# Designing a nanobody against a type 11 methyltransferase

A glutamate stands out in the binding site on this target, methyltransferase type 11: it places a negative charge on a strand that continues with three hydrophobic residues. The site also takes in neighbouring strands, a helical face and several loop residues.

Target sequence: MIFKTSSKYNLASNLYDFMERGIEAKLFSKLREKVIPLAAGTVLEIGVGTGKNLQYYNQSVKVSAIDFSKGMLEKADKKLKQLNRQNIELILMDAQNLKFENNQFDSITAAFVFCTVPDPVKGLKETYRVLKPGGKAFFIEHMLTDNYFINSILFMMNIFSKIFLGTSMIRKTENNIKAAGFKVTSSERYHYGIVRVIVAEKSIK

Starting nanobody sequence: QVQLVESGGALVQPGGSLRLSCAASGFTLSNYRVRWYRQAPGKEREWVAGMNLALDRASYEDSVKGRFTISRDDARNTVYLQMNSLKPEDTAVYYCNVLRGREYWGQGTQVTVSS

Predicted structure:
């Protein structure tokens, strides 16, 4: 007898996907609310995406937010218009070749950019170049894919492996950040190791 | 060297039209947002209009909507502000601005609307 196993499994899968989307949105939004306001002065955001960070910047900062994808910038622009913010600029730009002068930014925020590019050290060296001496860079890393259904399955079946894999990728990212010239001043885990915030500085001398 | 130069300011009568230009040198405008500000005597500088050239999307302050239009000429690396149905309250020095790591401002162009 085939129980209603396939029907029960399909219902359970839909319920898990619904809960995963809610939990991820809540967890990530709280992290953004904590970290993004730490950016001060003239700010560069690398990889603005759909603009999920934009609402958390202080009104007193000046933000240049870049993305390589015009489609992502269009979504970010819709969000920016809803926020009615004049202190944020959206710019089409490749993080591996920043069209900014040396030492221009007081703070940099970057999420998921350097774990997904073919040559992360090149982009990190560009990030270091444009950061002012004494400036801070906030690197936000999470190990989740864009497919929330896949992520919930990975959580349930391989939570230990995902935490271990995430730790390995974060250590490589920290080494790449150091290789670009930064001094890593903190590396904190959030949300059961799914997200890590790395704070790095460009030394004054 | 990065530079913005405004031009086209003049004395016009109420109801008249002007076209201001903002020409950039030292970088290509097409990936940036260009903003127009104005400053009337004794008042603070206020935002008037802006265009994100990468997205081909313009926005306007409420008091100028329908009268002012931003356009672009990428070959000349220039943005224009077409000002129609000018009123005495539009009298100001007009500035263009780009945020490119830091703010860049032109030196301004005077627009005077009086009979």
């Amino acid at each position: 007898m085939i129980f209603k196993t396939s029907s029960k499994y399909n219902l359970a899968s839909n319920l898990y996907d619904f809960m995963e989307r809610g939990i991820e949105a809540k967890l990530f939004s709280k992290l953004r609310e904590k970290v993004i306001p730490l950016a001060a002065g003239t700010v560069l955001e690398i990889g603005v995406g759909t603009g999920k960070n934009l609402q958390y910047y202080n009104q007193s900062v000046k933000v240049s937010a870049i993305d390589f994808s015009k489609g992502m910038l269009e979504k970010a622009d819709k969000k920016l218009k809803q926020l009615n913010r004049q202190n944020i600029e959206l710019i089409l730009m490749d993080a591996q070749n920043l069209k900014f002068e040396n030492n221009q930014f007081d703070s940099i925020t970057a999420a998921f950019v350097f774990c997904t590019v073919p040559d992360p050290v090149k982009g990190l060296k560009e990030t270091y170049r444009v950061l002012k001496p004494g400036g801070k860079a906030f690197f936000i890393e999470h190990m989740l894919t864009d497919n929330y259904f896949i992520n919930s399955i990975l959580f349930m079946m391989n939570i230990f492996s995902k935490i271990f894999l995430g730790t390995s990728m974060i250590r490589k990212t920290e080494n790449n950040i150091k290789a670009a010239g930064f001094k890593v001043t903190s590396s904190e885990r959030y949300h059961y190791g799914i997200v890590r915030v790395i704070v790095a500085e460009k030394s004054i001398k | 060297q990065v530079q913005l130069v405004e031009s086209g300011g003049a004395l016009v009568q109420p109801g008249g039209s002007l076209r201001l230009s903002c020409a950039a040198s030292g970088f290509t405008l097409s990936n940036y947002r260009v903003r127009w500000y104005r400053q009337a005597p004794g008042k603070e500088r206020e935002w008037v209009a802006g265009m994100n050239l990468a997205l081909d999307r313009a926005s306007y302050e409420d008091s100028v909507k329908g009268r002012f239009t931003i356009s672009r000429d990428d070959a000349r690396n220039t943005v224009y502000l077409q000002m129609n149905s000018l009123k005495p309250e539009d009298t100001a020095v007009y500035y263009c601005n780009v945020l490119r790591g830091r703010e860049y401002w032109g030196q301004g162009t005077q627009v005077t609307v009086s009979s």

All structures here, and all gains, losses and ties in binding, are computed rather than measured. Residues are numbered sequentially along each chain, without an antibody numbering scheme. Each mutant is made from the best binder so far, called the parent, and is compared with it. CDR1, CDR2 and CDR3 are the binder's three variable loops.

Mutant 1. The substitutions are N to Y at position 31 and R to Y at position 33, both in CDR1. The parent's N31 rests against target L92 and hydrogen-bonds to its backbone, while R33 lies against the target's glutamate, E89. With the two tyrosines, predicted binding weakens, and the parent stays. The mutant has no reliable placement on the target, so its contacts are unknown. Two rings may be hard to fit along this strand, but neither can be blamed alone.

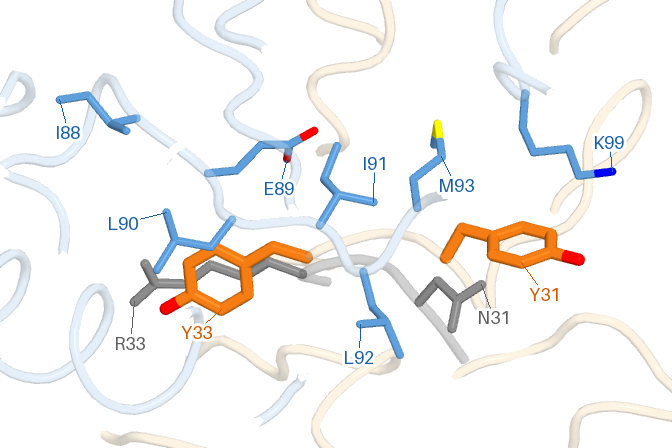
N to Y at position 31 and R to Y at position 33 near target E89 and L92, with old side chains gray, new ones orange and target residues blue. Dashes in these pictures mark polar contacts in a single prediction; only those that persist from model to model count as bonds in the text.

Mutant 2. This mutant pairs N to I at position 31 with Y to I at position 32. In the parent, N31 hydrogen-bonds to the backbone of target L92, and Y32 leans on target I91. Adding both isoleucines should make binding weaker, so the pair is dropped. The modelled complex is uncertain. An isoleucine side chain cannot hydrogen-bond as asparagine does, which is one possible cost, though the two substitutions are not separated here.

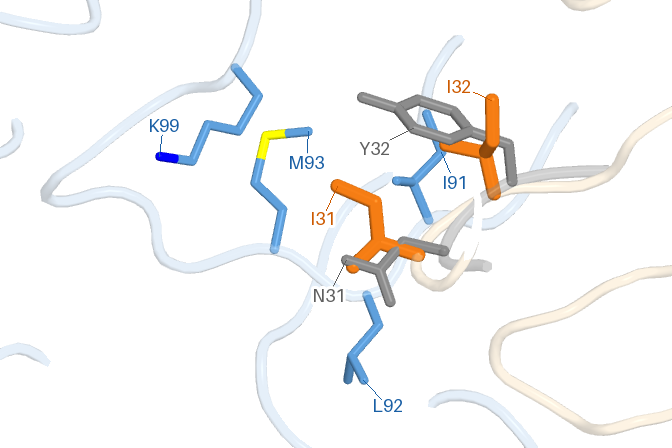
N to I at position 31 and Y to I at position 32, beside target I91, L92 and M93.

Mutant 3. CDR3 receives L to W at position 99 and R to Y at position 100. The binder's L99 contacts target K62 and E89, while its R100 lies against target F100 and hydrogen-bonds to the backbone of target K99. The double change is predicted to hurt binding and is not kept. No dependable arrangement emerges, so crowding by the rigid aromatic rings is only a guess.

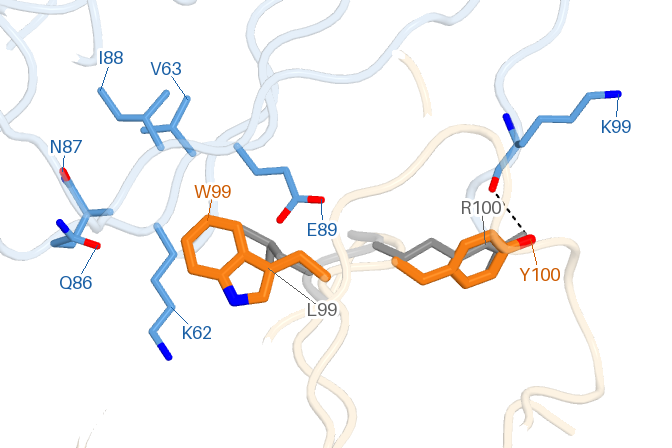
L to W at position 99 and R to Y at position 100, with target K62, E89 and K99.

Mutant 4. Here R to Y at position 33 comes with R to G at position 102. The parent's R33 touches target E89, and its R102, in CDR3, only grazes target Q104. With both arginines replaced, modelled binding weakens, leaving the parent in place. The new contacts cannot be assigned. Both mutants with Y33 have now lost, but each has a second substitution, and here glycine could also loosen CDR3.

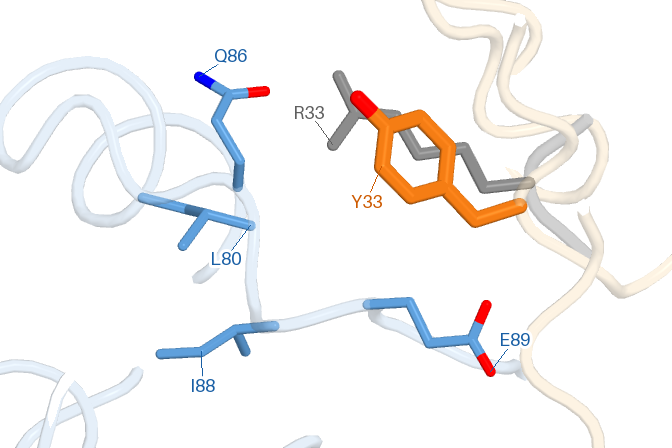
R to Y at position 33, near target Q86, I88 and E89.

Mutant 5. A single substitution, Y to A at position 32, removes the ring that sits against target I91. Putting alanine here should make binding weaker, and the parent is retained. Although the mutant's position on the target is unresolved, the loss belongs to this one residue. A methyl group is probably too short to cover the hydrophobic side chain of I91.

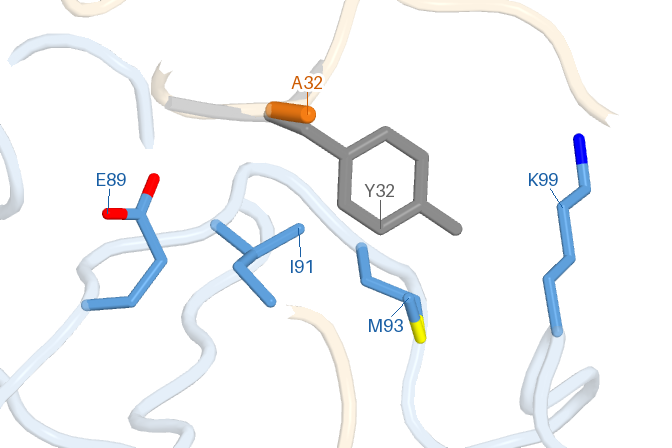
Y to A at position 32, with target I91 and M93.

Mutant 6. The substitution is A to V at position 54, in CDR2, where alanine makes only faint contact with target K70 and L92. The change is expected to hurt binding and is discarded. There is no trustworthy structure to explain why. A light contact need not mean spare room, and valine, which branches close to the backbone, may crowd the target or strain the loop.

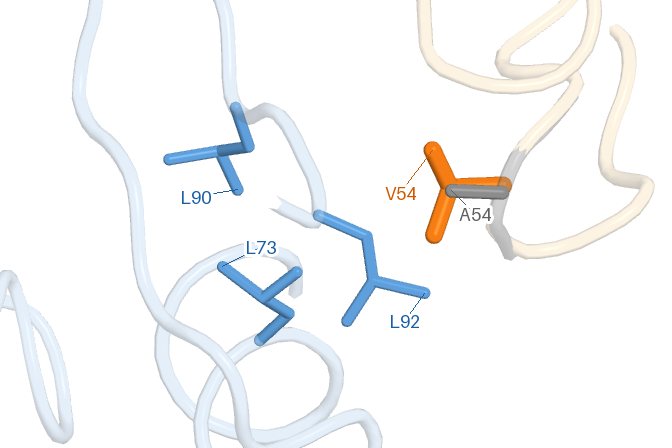
A to V at position 54, among target L73, L90 and L92.

Mutant 7. This mutant carries L to M at position 99 and R to L at position 100. The old L99 touches target K62 and E89, and the old R100 meets target F100 and the backbone of target K99. With this pair, predicted binding improves, and the mutant becomes the parent. Binder M99 rests on target K62, and binder L100 on target K99 and F100. The arginine's hydrogen bond is gone, as is one from binder R35 to the backbone of target Q86. Nonpolar, non-aromatic side chains may fit here better than the rings of mutant 3, although the credit belongs to the pair.

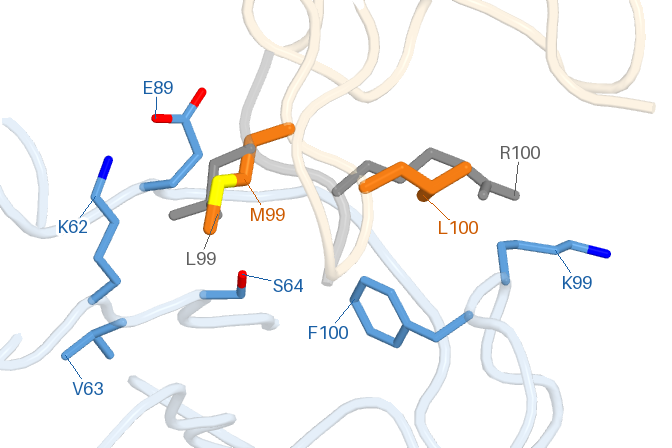
L to M at position 99 and R to L at position 100, beside target K62, E89, K99 and F100.

Mutant 8. The substitutions are Y to F at position 32 and G to H at position 101. In this parent, Y32 contacts target I91 and M93, while G101 in CDR3 brushes target T42, S64, F100, Q104 and F105. Adding the pair should make binding weaker, so neither is carried forward. The complex is too uncertain to read. A glycine with so many neighbours may leave no space for histidine, though the loss of tyrosine's hydroxyl could also matter.

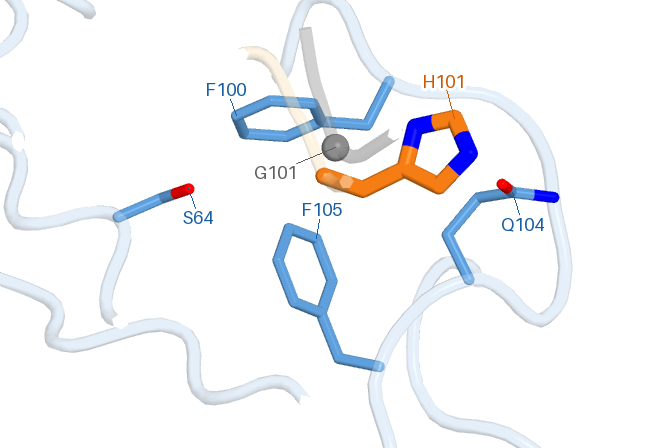
G to H at position 101, with target S64, F100, Q104 and F105.

Mutant 9. Here R to Y at position 35 joins N to L at position 52. Binder R35, in CDR1, forms a salt bridge with target E89, and binder N52, in CDR2, hydrogen-bonds to the backbone of target L90. The combined change is computed to hurt binding, and the parent stands. No firm placement is found, but chemistry suggests a reason: tyrosine lacks the positive charge, and leucine's side chain cannot make a hydrogen bond.

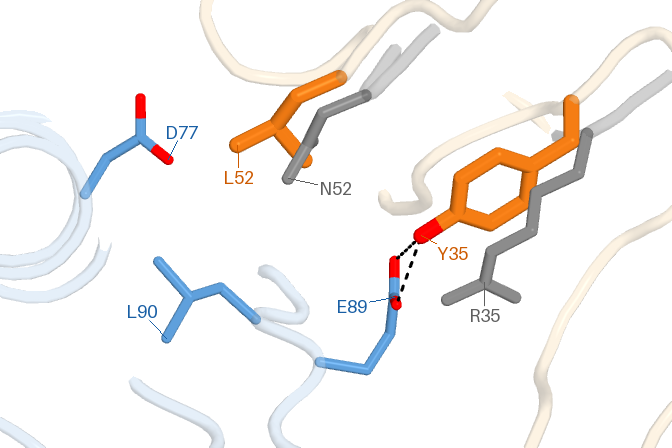
R to Y at position 35 and N to L at position 52, near target D77, E89 and L90.

Mutant 10. The substitution L to A at position 55 shortens a CDR2 side chain that lies across L73, E74 and D77 on the target's helix. With alanine here, predicted binding weakens sharply, and leucine stays. The mutant's own contacts are undetermined. So large a loss from one truncation suggests that hydrophobic contact with the helix is a main anchor.

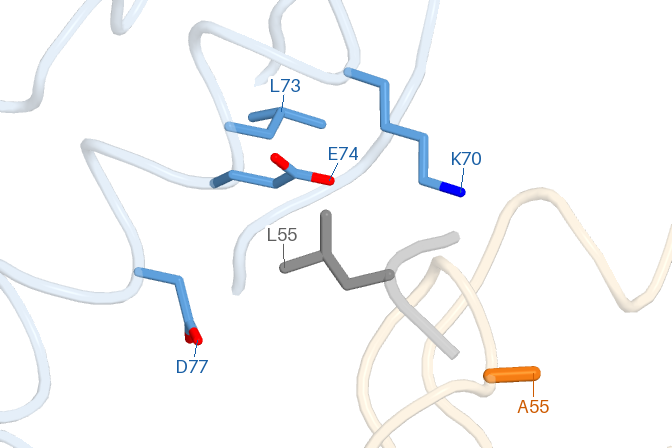
L to A at position 55, with the mutant laid onto the parent's pose beside target K70, L73, E74 and D77.

Mutant 11. The substitution is A to Q at position 54, where the parent just reaches target K70 and L92. Introducing glutamine should make binding weaker, so it is set aside. The model offers no reliable contacts. Since both nonpolar valine and polar glutamine lose here, size is a likelier explanation than polarity.

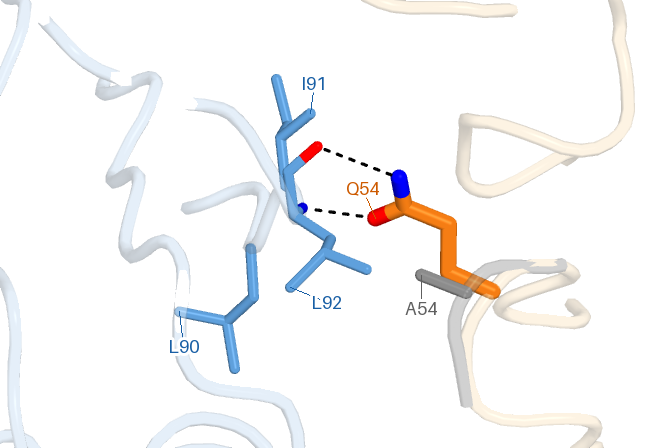
A to Q at position 54, alongside target L90, I91 and L92.

Mutant 12. This mutant has Y to W at position 104, a CDR3 residue in glancing contact with target E101 and Q104. The change is predicted to hurt binding, and the parent keeps its tyrosine. The mutant's binding geometry is unclear, and the faint original contacts do not explain the loss.

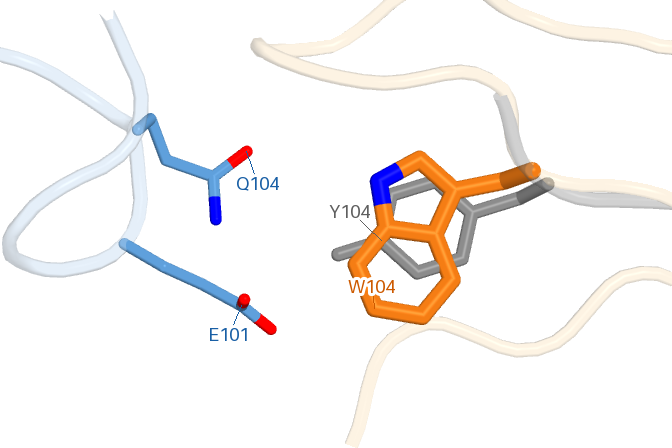
Y to W at position 104, near target E101 and Q104.

Mutant 13. CDR2 receives N to M at position 52 and A to D at position 54. The parent's N52 hydrogen-bonds to the backbone of target L90, and its A54 skims target K70 and L92. With these substitutions, modelled binding weakens greatly, and both are dropped. No convincing complex results. Plausibly, methionine forfeits the hydrogen bond while aspartate brings bulk and charge next to hydrophobic L92, but their shares of the loss are unknown.

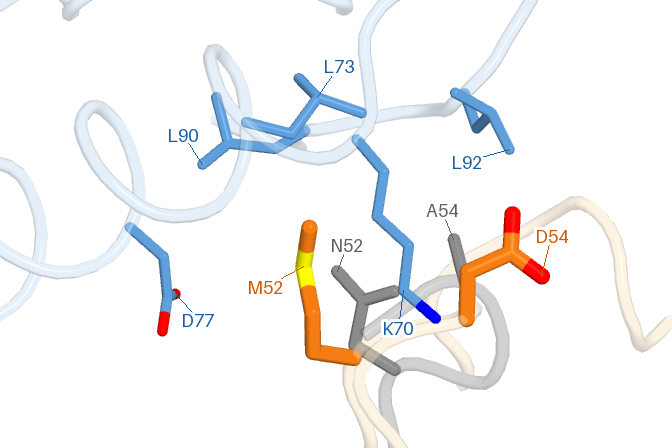
N to M at position 52 and A to D at position 54, with target K70, L73, L90 and L92.

Mutant 14. The only substitution is Y to I at position 32, replacing the ring that touches target I91 and M93. Adding this isoleucine should make binding much tighter, and the mutant becomes the parent. Binder I32 contacts target I91 but not M93. Elsewhere, the backbone of binder L100 gains a hydrogen bond to target Q104, and binder R33 leaves target E89. Isoleucine may cover I91 as alanine cannot, while letting the loops settle better than tyrosine does. The same substitution is part of losing mutant 2, which has a different parent and also alters position 31, so a losing pair can hide a useful member.

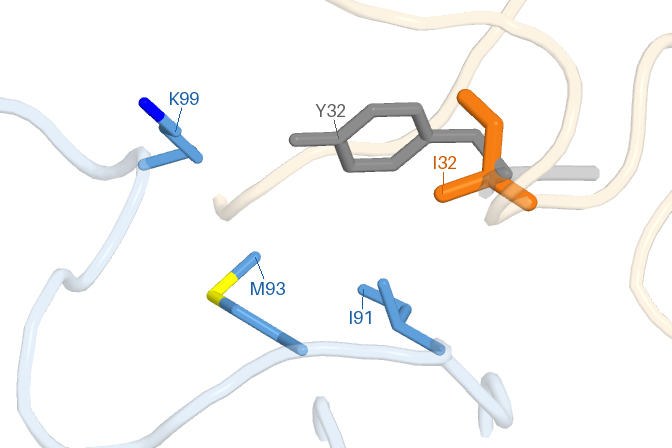
Y to I at position 32, beside target I91, M93 and K99.

Mutant 15. This mutant combines R to K at position 35 with L to I at position 55. The parent's R35 pairs with target E89, and its L55 covers target L73, E74 and D77. The change is expected to help binding, and both substitutions pass into the new parent. Binder K35 keeps the salt bridge, I55 keeps the same helix contacts, and A54 now sits against target L92. Preserving the chemistry while adjusting the shape may seat CDR2 more closely, though neither substitution is tested alone.

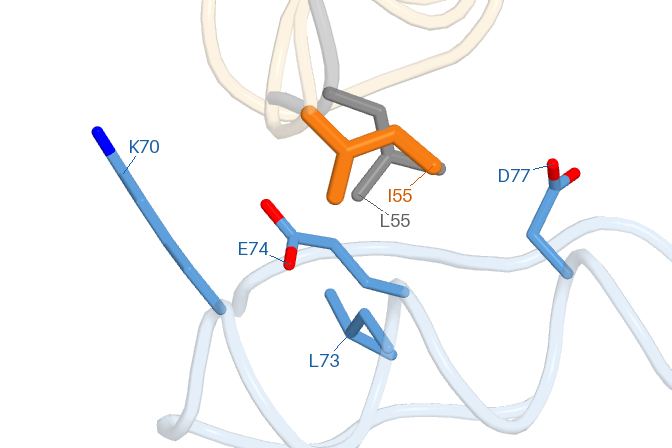
L to I at position 55, with target K70, L73, E74 and D77.

Mutant 16. The substitutions are N to Q at position 31 and R to I at position 102. In this parent, N31 touches target L92 and their backbones share a hydrogen bond, while R102 grazes target E101 and Q104. With the pair, predicted binding holds steady, so the parent is unchanged. Binder Q31 keeps both interactions and adds a side-chain hydrogen bond to the backbone of target L92, while I102 only brushes target Q104. The extra bond brings no evident net gain, perhaps because it replaces bonds to water.

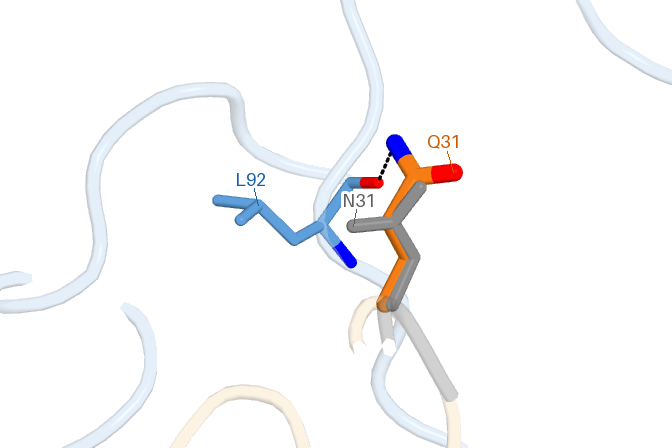
N to Q at position 31, next to target L92.

Mutant 17. CDR3 receives L to W at position 100 and G to L at position 101. The parent's L100 rests on target F100, and the backbones of L100 and G101 hydrogen-bond to target Q104 and S64, respectively. Adding these side chains should make binding far weaker, and they are not kept. Binder W100 now meets target M93 and K99, while L101 contacts target F100 and E101 and bonds through its backbone to Q104 instead of S64. In CDR1, N31 and I32 lose their hold on target L92 and I91, although R33 and K35 gain hydrogen bonds to target Q86 and R33 touches target E89 again. The added bulk probably levers CDR1 off the hydrophobic part of the strand.

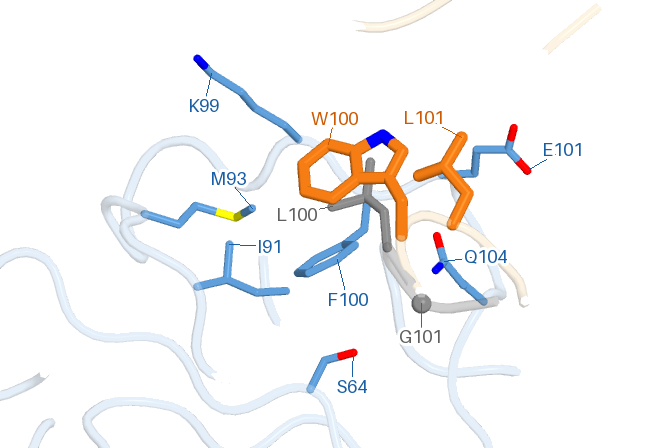
L to W at position 100 and G to L at position 101, among target S64, M93, K99, F100 and Q104.

The best design overall is mutant 15, with a confidently modelled interface and far better predicted binding than the start. It carries Y to I at position 32, R to K at position 35, L to I at position 55, L to M at position 99 and R to L at position 100.

Final nanobody sequence: QVQLVESGGALVQPGGSLRLSCAASGFTLSNIRVKWYRQAPGKEREWVAGMNLAIDRASYEDSVKGRFTISRDDARNTVYLQMNSLKPEDTAVYYCNVMLGREYWGQGTQVTVSS

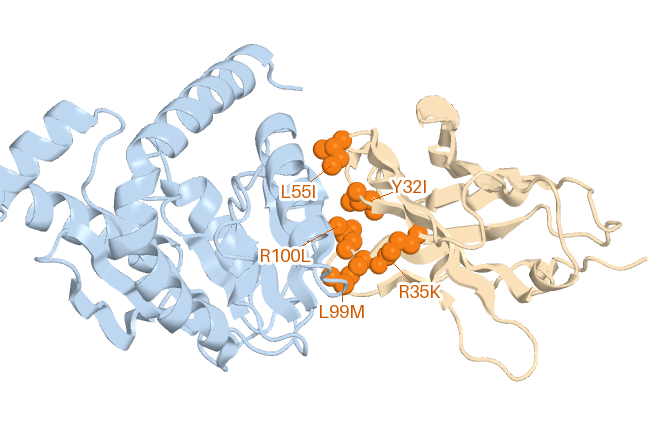
The whole final complex, with the target pale blue, the binder pale orange and the side chains that differ from the start as orange spheres.

Along the target strand from E89 to L92, the predictions favor a binder that matches each feature in turn. That means a positive charge at position 35 for E89, asparagine at 52 for the backbone of L90, isoleucine at 32 for I91, and an amide residue at 31 for L92. On the target's helix, they favor a branched hydrophobic side chain at binder position 55, with a small alanine beside it at 54. Binder R57 adds a salt bridge to target D77, though it also lies near the like charge of target K81.

In CDR3, the predictions favor methionine at 99 against target K62 and E89, together with leucine at 100 against target F100. Binder G101 offers its backbone to target S64, and binder E103 pairs with target K62. The clearest things to avoid are alanine at 32 or 55, larger residues at 54 and tryptophan at 104. Paired substitutions also argue, less directly, against aromatic rings at 99 and 100, bulk at 101, and giving up the polar contacts at 31, 35 and 52.